Nanobody design against subtilisin inhibitor 1

The target is subtilisin inhibitor 1, a protease inhibitor from flowering plants. The site is a patch formed mostly by loops, with a little helix and strand. The binder is a 117-residue nanobody.

Target sequence: MAENQQTQSSENQHDELTNSVPVLPRAYGVLLGSTKTEWPECVGLTPDEAEKKIKEDMPRVQIQVVQPNSFVTMDFNKGRVRLYLDASGKVERPPRIG

Starting binder: QVQLQESGGGLVQPGGSLRLSCAASGFTFSDYDLRWYRQAPGEEREFVAFIYKDGDTKNYADSVKGRFTISRDNGKNTLYLQMNSLKPEDTAVYFCVANGPGRPDSWGQGTQVTVSS

Predicted complex (target, then binder):
């Protein structure tokens, strides 16, 4: 079944008509703020303060607070941010999606 | 491997200043986030200051805001802590800490800061 015959169109090969090449994707995530994947500004905050800041960017995020020396799963979850705490209960490294 | 060596500690009077340095080697310094922690006798280690790998994103413990400044010089592989308006409660061993991609934290040996008349 030949269902996608538009994928191989070479009509853009003419010098005059084929000079229009596809514009390569540009990395504009920083400009829109929608691609933020870590929160270095949260280091040194309490878990409550860090959660508030992260939820400004990801309102439905799942926050997992990780106590010192606790085990975590080795999975990746794009809806989760882990907060690793030091012994005094402060965020010790930049929180990240995962 | 990662090596961190603090220096610049000493005895200083209240209201004085010190500048701590942390010389780093054995890793690509510009890829690492850096922190200062401190520990007073009988206390848990306490977060002091953080600087992200971009050199611009910083945060401080409330107890040191406005008095301490963290900075880094990637050309010299050195982390700094400028400590002004020192108080007796700043007395502690100060530790340099480095965080690399996918690696455990690396800690220096510490440098003693004593604020006393």
């Amino acid at each position: 079944m030949a269902e996608n015959q538009q994928t191989q169109s070479s009509e853009n090969q003419h010098d005059e008509l084929t000079n229009s090449v596809p514009v390569l994707p540009r990395a504009y995530g920083v400009l829109l703020g929608s691609t933020k994947t870590e929160w270095p500004e949260c280091v040194g905050l309490t878990p409550d303060e860090a959660e508030k800041k992260i939820k400004e960017d990801m309102p439905r995020v799942q926050i997992q607070v990780v106590q010192p020396n606790s085990f975590v799963t080795m999975d990746f979850n794009k809806g989760r941010v882990r907060l690793y705490l030091d012994a005094s209960g402060k965020v010790e490294r930049p929180p990240r999606i995962g | 491997q990662v090596q961190l060596q603090e220096s610049g500690g000493g005895l200083v009077q209240p209201g004085g200043s010190l500048r701590l340095s942390c010389a780093a080697s054995g890793f690509t310094f510009s890829d690492y986030d850096l922190r200062w922690y401190r520990q007073a006798p009988g206390e848990e280690r306490e977060f002091v200051a953080f600087i992200y790998k971009d050199g611009d994103t910083k945060n401080y413990a409330d107890s040191v805001k406005g008095r301490f400044t963290i900075s880094r010089d990637n050309g010299k592989n050195t982390l700094y802590l400028q400590m002004n308006s020192l108080k007796p409660e700043d007395t502690a061993v100060y530790f340099c800490v480095a965080n690399g991609p996918g690696r455990p934290d690396s800690w220096g040996q510490g440098t003693q800061v004593t604020v006393s008349s």

Numbering runs sequentially along each chain, not by an antibody scheme. At the start, the binder's CDR2 covers the target's P40, V43 and P94 and hydrogen-bonds to E38. The binder's framework residues F47 and Y37 meet the target's V43 and D86, respectively, while CDR1 and CDR3 approach its E92. Every structure and outcome here comes from computation, not measurement. Each candidate is a single edit to the current lead, which is initially the starting binder.

Candidate 1. T57F replaces a CDR2 threonine that rests against the target's P40. In a word, the prediction is worse. The variant cannot be placed reliably on the target, so its contacts are unknown. A phenyl ring may be too bulky for this spot, and the edit is dropped.

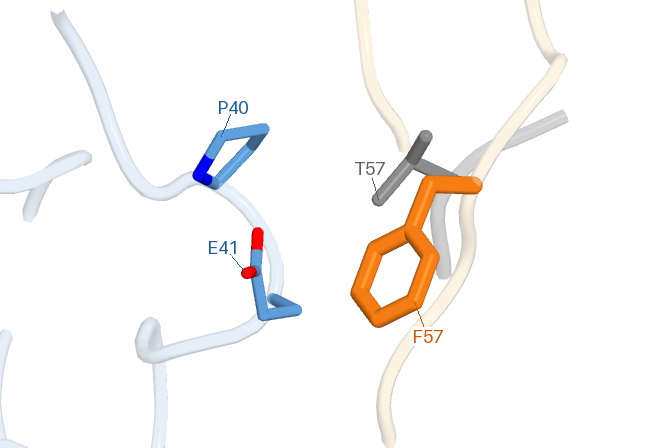
T57F overlaid on the earlier design's pose near the target's P40 and E41, with the old side chain gray, the new one orange and target residues blue. In every panel, a dashed line is a polar contact in that particular model; the description keeps to bonds found in a majority of the models.

Candidate 2. D33A removes the carboxylate from a CDR1 residue that only grazes the target's P94. The predicted outcome is a decline in binding, and the lead stays. No dependable binding arrangement emerges, which the loss of so faint a contact does not explain.

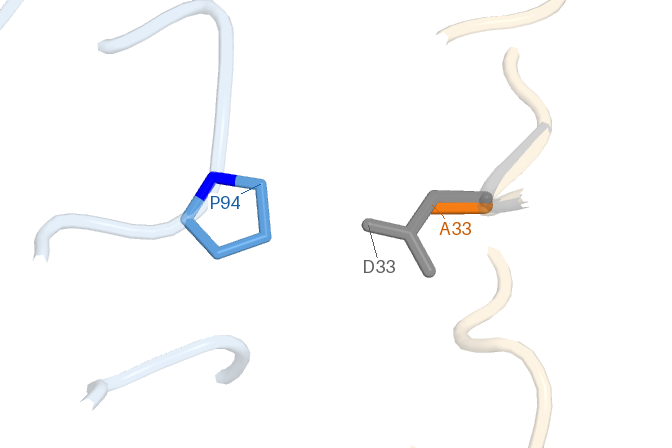
D33A overlaid on the earlier design's pose, with the target's P94.

Candidate 3. F50M puts a flexible chain in place of the CDR2 ring that lies across the target's P40, V43 and P94. The edit is predicted to weaken binding and is not kept. The binder's position becomes uncertain. Methionine is hydrophobic too, but probably cannot cover this nonpolar patch as a flat ring does.

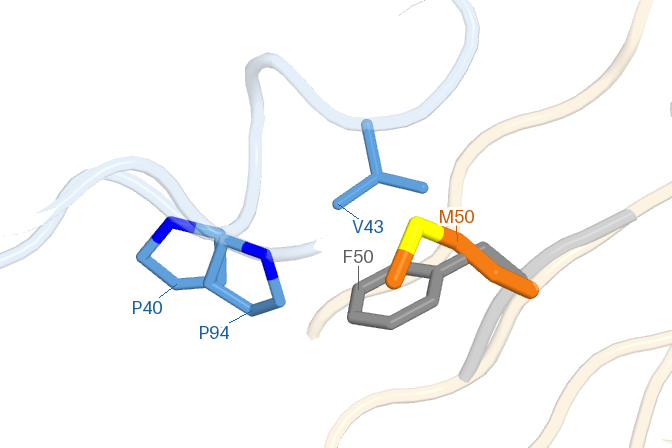
F50M on the earlier design's pose, with the target's P40, V43 and P94.

Candidate 4. F50I exchanges that same ring over P40, V43 and P94 for a branched aliphatic side chain. With it, the binder is expected to hold the target more loosely, so F50 stays. No clear pose is found. Isoleucine is shorter and may fail to span the patch.

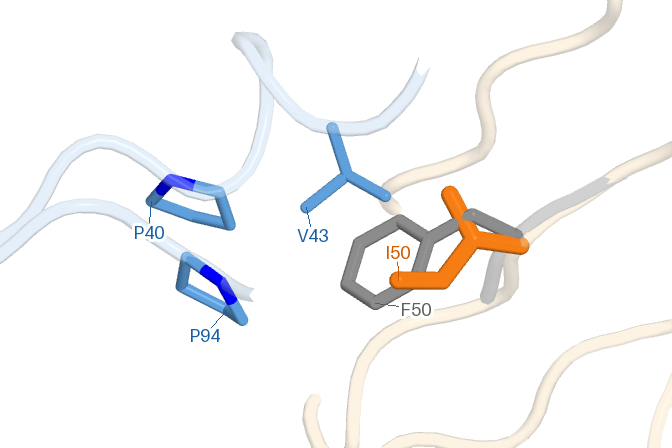
F50I on the earlier design's pose, beside the target's P40, V43 and P94.

Candidate 5. N99G strips the side chain from a CDR3 residue that has no consistent contact with the target. The computed verdict is worse, and the edit is set aside. The complex is poorly defined. Contacts offer no explanation, though glycine might loosen the base of the loop.

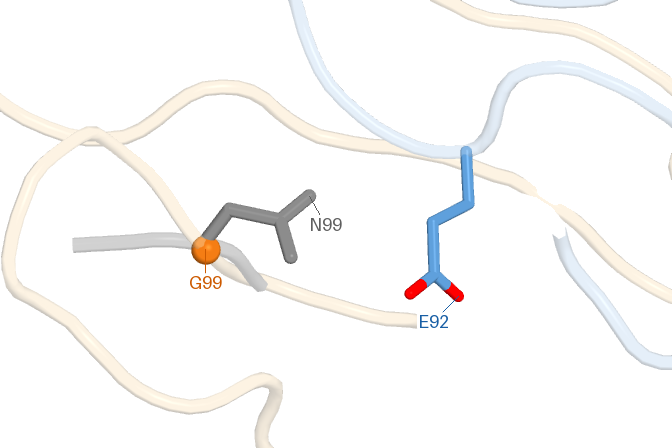
N99G superimposed on the earlier design's pose, with the target's E92.

Candidate 6. F50L tries leucine where the binder's phenylalanine meets the target's P40, V43 and P94. The modelled result is a decline, leaving the lead unchanged. Again the binder has no trustworthy placement. Taken with methionine and isoleucine, this suggests that hydrophobicity alone is not enough here.

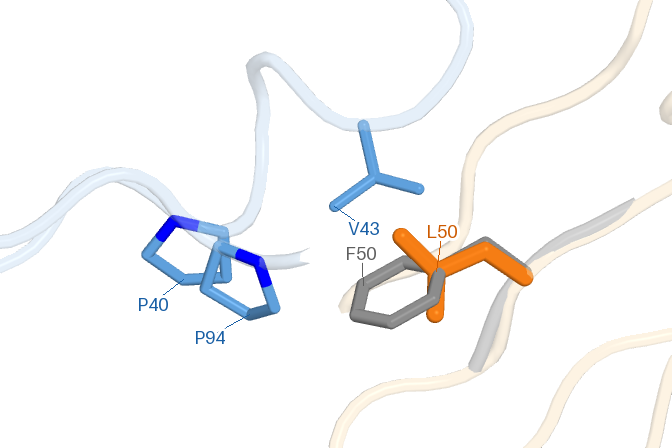
L50 from F50L on the earlier design's pose, with the target's P40, V43 and P94.

Candidate 7. N59M replaces a CDR2 asparagine that hydrogen-bonds to the backbone of the target's V43. It weakens predicted binding and is discarded. The variant's pose is unresolved. Methionine cannot stand in for the amide, so it probably leaves a target backbone group without its partner.

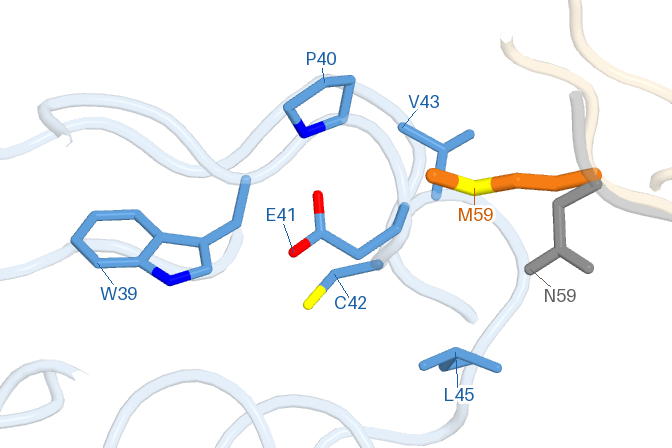
N59M on the earlier design's pose, with the target's W39, P40, E41, C42, V43 and L45.

Candidate 8. N99D puts a negative charge on the CDR3 asparagine, which has no steady partner on the target. The binder is then predicted to bind more loosely, and N99 stays. There is no reliable complex to inspect, and since aspartate is close to asparagine in shape, its charge or altered hydrogen bonding is the likelier cause.

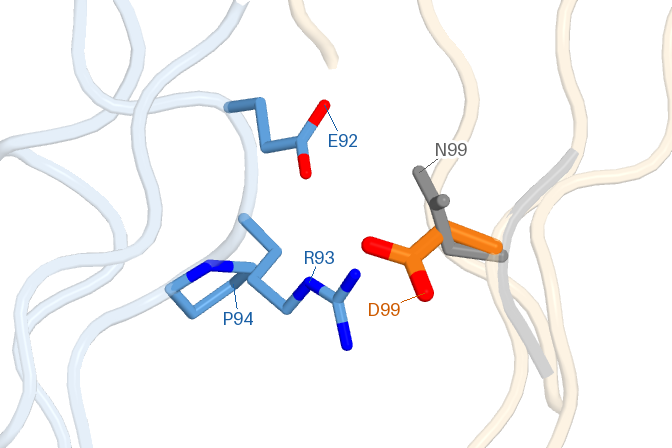
N99D overlaid on the earlier design's pose, with the target's E92, R93 and P94.

Candidate 9. R35K changes a CDR1 arginine that leans on the target's E92 and hydrogen-bonds to its backbone. The prediction is far better, and this becomes the current lead. Lysine keeps the hydrogen bond without the broader contact. Elsewhere, the backbone of the binder's R45 gains a hydrogen bond to the target's S88, although the binder's D62 now sits near the like-charged target residue E49. The slimmer side chain may let the whole binder seat more comfortably.

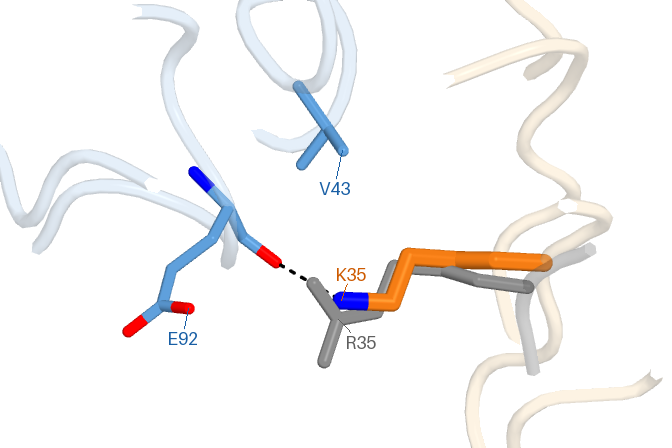
R35K, with the target's V43 and E92.

Candidate 10. D33S, made on the new lead, puts a small hydroxyl side chain where the binder's aspartate brushes the target's P94. The outcome is a large decline in predicted binding, and it is not adopted. Serine brushes P94 just as lightly, so contacts do not account for the loss. As alanine also fares poorly, the carboxylate may have an indirect role, perhaps organizing nearby binder residues.

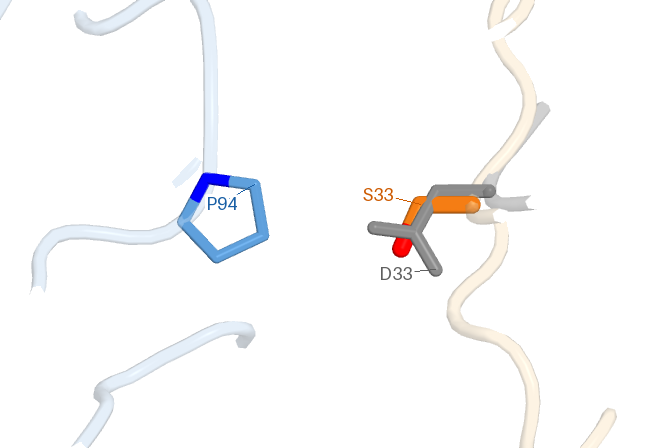
D33S, with the target's P94.

Candidate 11. N99L replaces the CDR3 asparagine, which in the current lead lightly touches the target's R93 and P94. It leaves predicted binding about the same, and the lead is retained. Leucine settles against R93, and the binder's D105 gains a salt bridge to that arginine. A nonpolar residue seems tolerated here, but the added contacts bring no net benefit.

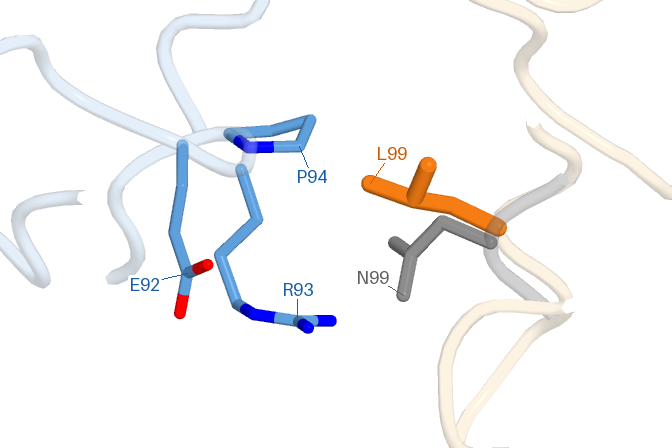
N99L, with the target's E92, R93 and P94.

Candidate 12. N99D is tried again, now on the lead carrying K35, where the asparagine skims the target's R93 and P94. The variant is expected to bind much more loosely and is dropped. Yet the aspartate lies against R93 and forms a salt bridge with it, so the contacts do not explain the result. The cost of partly burying a charge may outweigh the pairing, which would fit the neutral result with leucine.

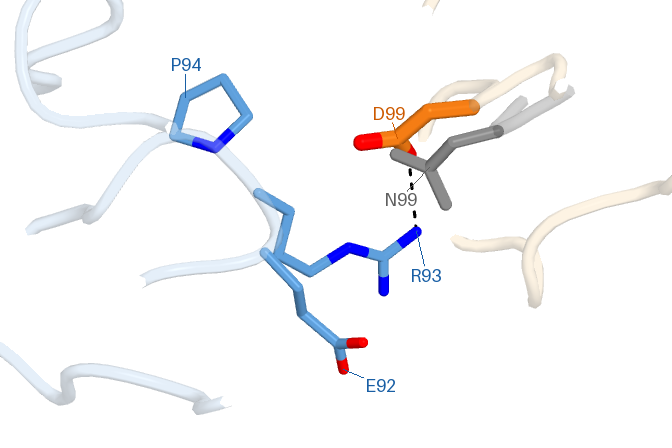
N99D, with the target's E92, R93 and P94.

Candidate 13. P104G swaps a rigid CDR3 proline, with no lasting target contact, for glycine. The one-word prediction is better, and this becomes the current lead, carrying both R35K and P104G. Glycine itself only grazes the target's R93, but its neighbors engage: the G102 backbone hydrogen-bonds to R93, D105 forms a salt bridge with it, and R103 lies against the target's Y84. Added backbone freedom probably lets the loop fit this surface. The salt bridge alone is an unlikely explanation, since it also appears with N99L.

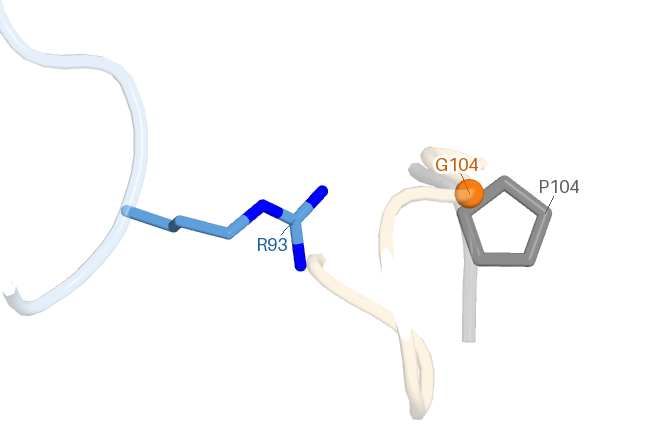
P104G, with the target's R93.

Candidate 14. Y52G deletes a CDR2 side chain that hydrogen-bonds to the target's E38 and, in the current lead, rests on E38, P40 and P94. Predicted binding declines sharply, so Y52 stays. The binder no longer has a well-defined position, probably because both the ring and its hydroxyl are gone.

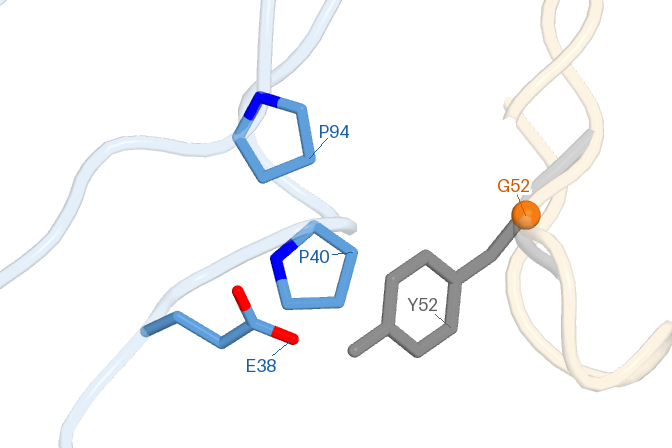
Y52G on the earlier design's pose, with the target's E38, P40 and P94.

Candidate 15. K35R restores arginine where the binder's lysine hydrogen-bonds to the backbone of the target's E92. It greatly weakens predicted binding, and K35 is kept. Arginine holds that bond and presses on E92, but its charge lies close to the target's R93, and the binder's R103 loses its backbone hydrogen bond to R93. The larger cation probably disturbs the residue that CDR3 grips. Lysine is thus favored with either proline or glycine at binder position 104.

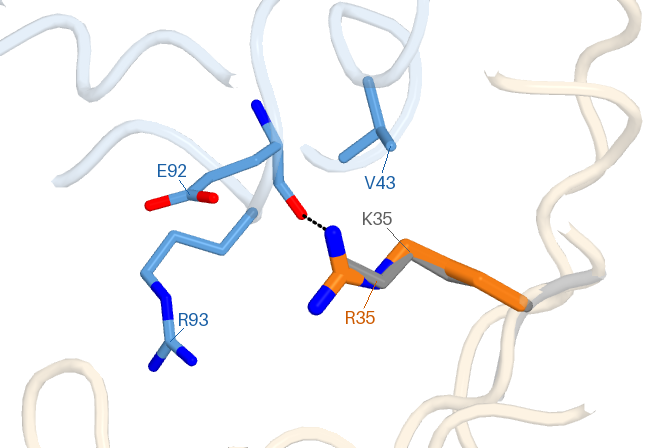
K35R with the old binder laid onto the new pose, showing the target's V43, E92 and R93.

Candidate 16. Y52A leaves only a methyl group in place of the binder's tyrosine against the target's E38, P40 and P94. Binding is expected to be far looser, and the lead stands. No credible pose results. Alanine is less flexible than glycine, so their shared decline points to the missing side chain more than to a loosened backbone.

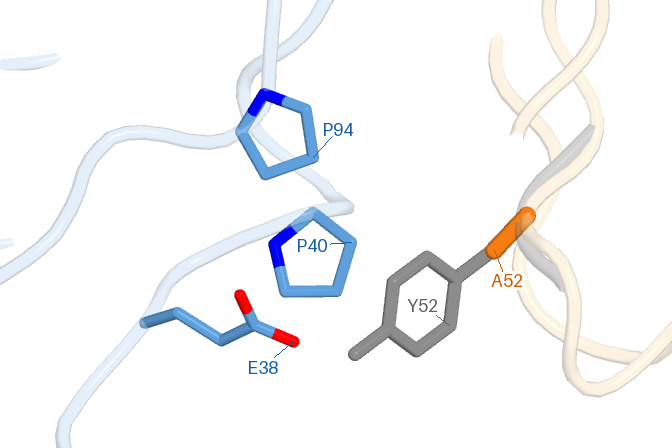
Y52A on the earlier design's pose, with the target's E38, P40 and P94.

Candidate 17. F50I returns on the current lead, where the binder's ring still covers the target's P40, V43 and P94. The computed verdict is far worse, and it is dropped. The placement is again uncertain, suggesting that the gains in CDR1 and CDR3 cannot make up for the ring.

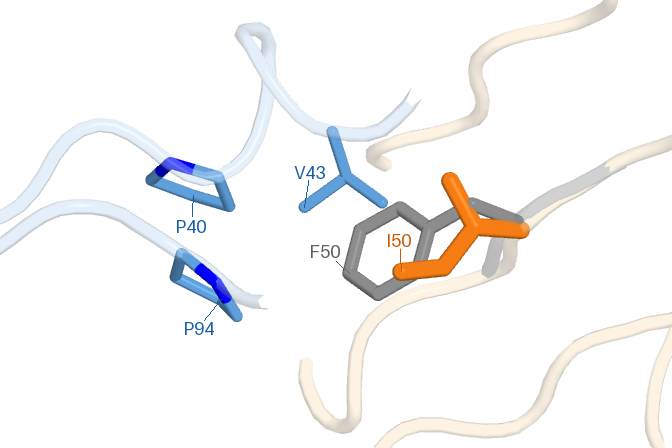
F50I superimposed on the earlier design's pose, with the target's P40, V43 and P94.

Candidate 18. Y52K puts a positive charge where the binder's tyrosine bonds to the target's E38 and contacts P40 and P94. The modelled outcome is a steep decline, and the edit is not kept. The variant finds no reliable arrangement. Lysine could in principle pair with E38, but like glycine and alanine it offers no flat face to the prolines.

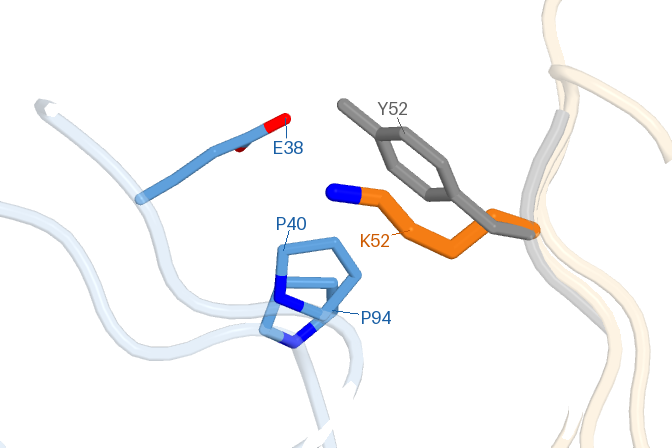
Y52K on the earlier design's pose, with the target's E38, P40 and P94.

Candidate 19. F50Y adds a hydroxyl to the binder's ring over the target's P40, V43 and P94. It weakens predicted binding, so phenylalanine stays. Unlike the aliphatic replacements, tyrosine gives a defined complex and still covers P40 and V43. However, both it and the binder's Y52 lose their hold on P94. The ring seems to preserve the pose while the hydroxyl spoils the close fit.

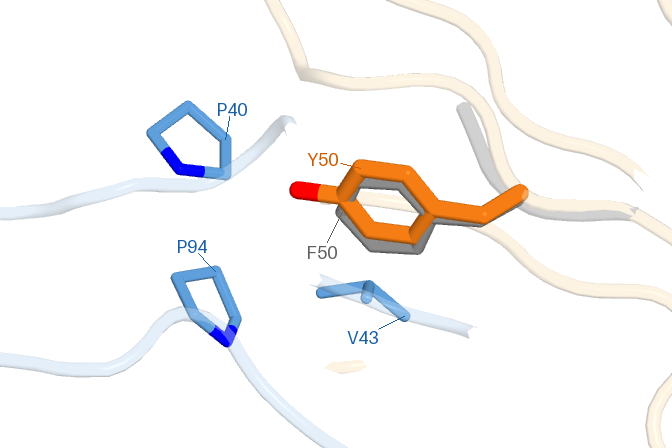
F50Y, with the target's P40, V43 and P94.

The best design overall is candidate 13, the starting binder with R35K and P104G. Its predicted binding is far better than that of the start, and its interface is modelled with confidence.

Final binder: QVQLQESGGGLVQPGGSLRLSCAASGFTFSDYDLKWYRQAPGEEREFVAFIYKDGDTKNYADSVKGRFTISRDNGKNTLYLQMNSLKPEDTAVYFCVANGPGRGDSWGQGTQVTVSS

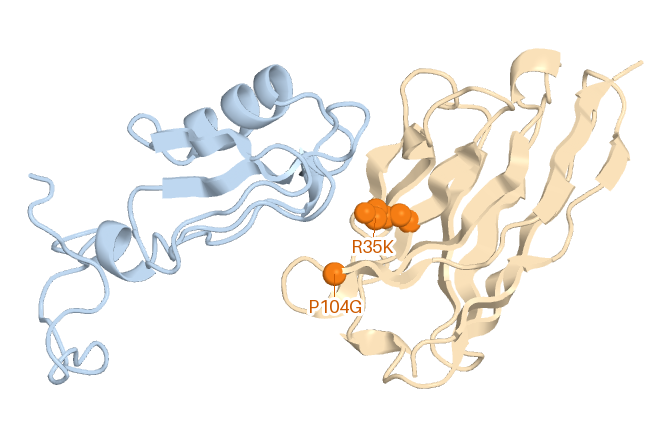
The final complex, with the target pale blue, the binder pale orange and the side chains that differ from the start as orange spheres.

The predictions favor aromatic cover for the target's nonpolar patch of P40, V43 and P94. That means phenylalanine at binder position 50, over aliphatic residues or tyrosine, and tyrosine at 52, which also reaches the target's E38. Beside them, the predictions prefer the small T57 to phenylalanine, and N59, whose amide bonds to the target backbone at E41 and V43, to methionine.

Around the target's E92 and R93, they favor lysine over arginine at binder position 35, and glycine over proline at 104. In the final model, the binder's G100, G102 and R103 offer backbone hydrogen bonds to R93 while D105 pairs with its charge. The binder's Y37, R45 and F47 also contribute, meeting the target's D86, S88 and V43 respectively, but no edit tests them.

The predictions argue against replacing the binder's D33 with alanine or serine, despite its faint contact. At binder position 99 they accept asparagine or leucine and disfavor glycine and aspartate, even when the aspartate forms a salt bridge.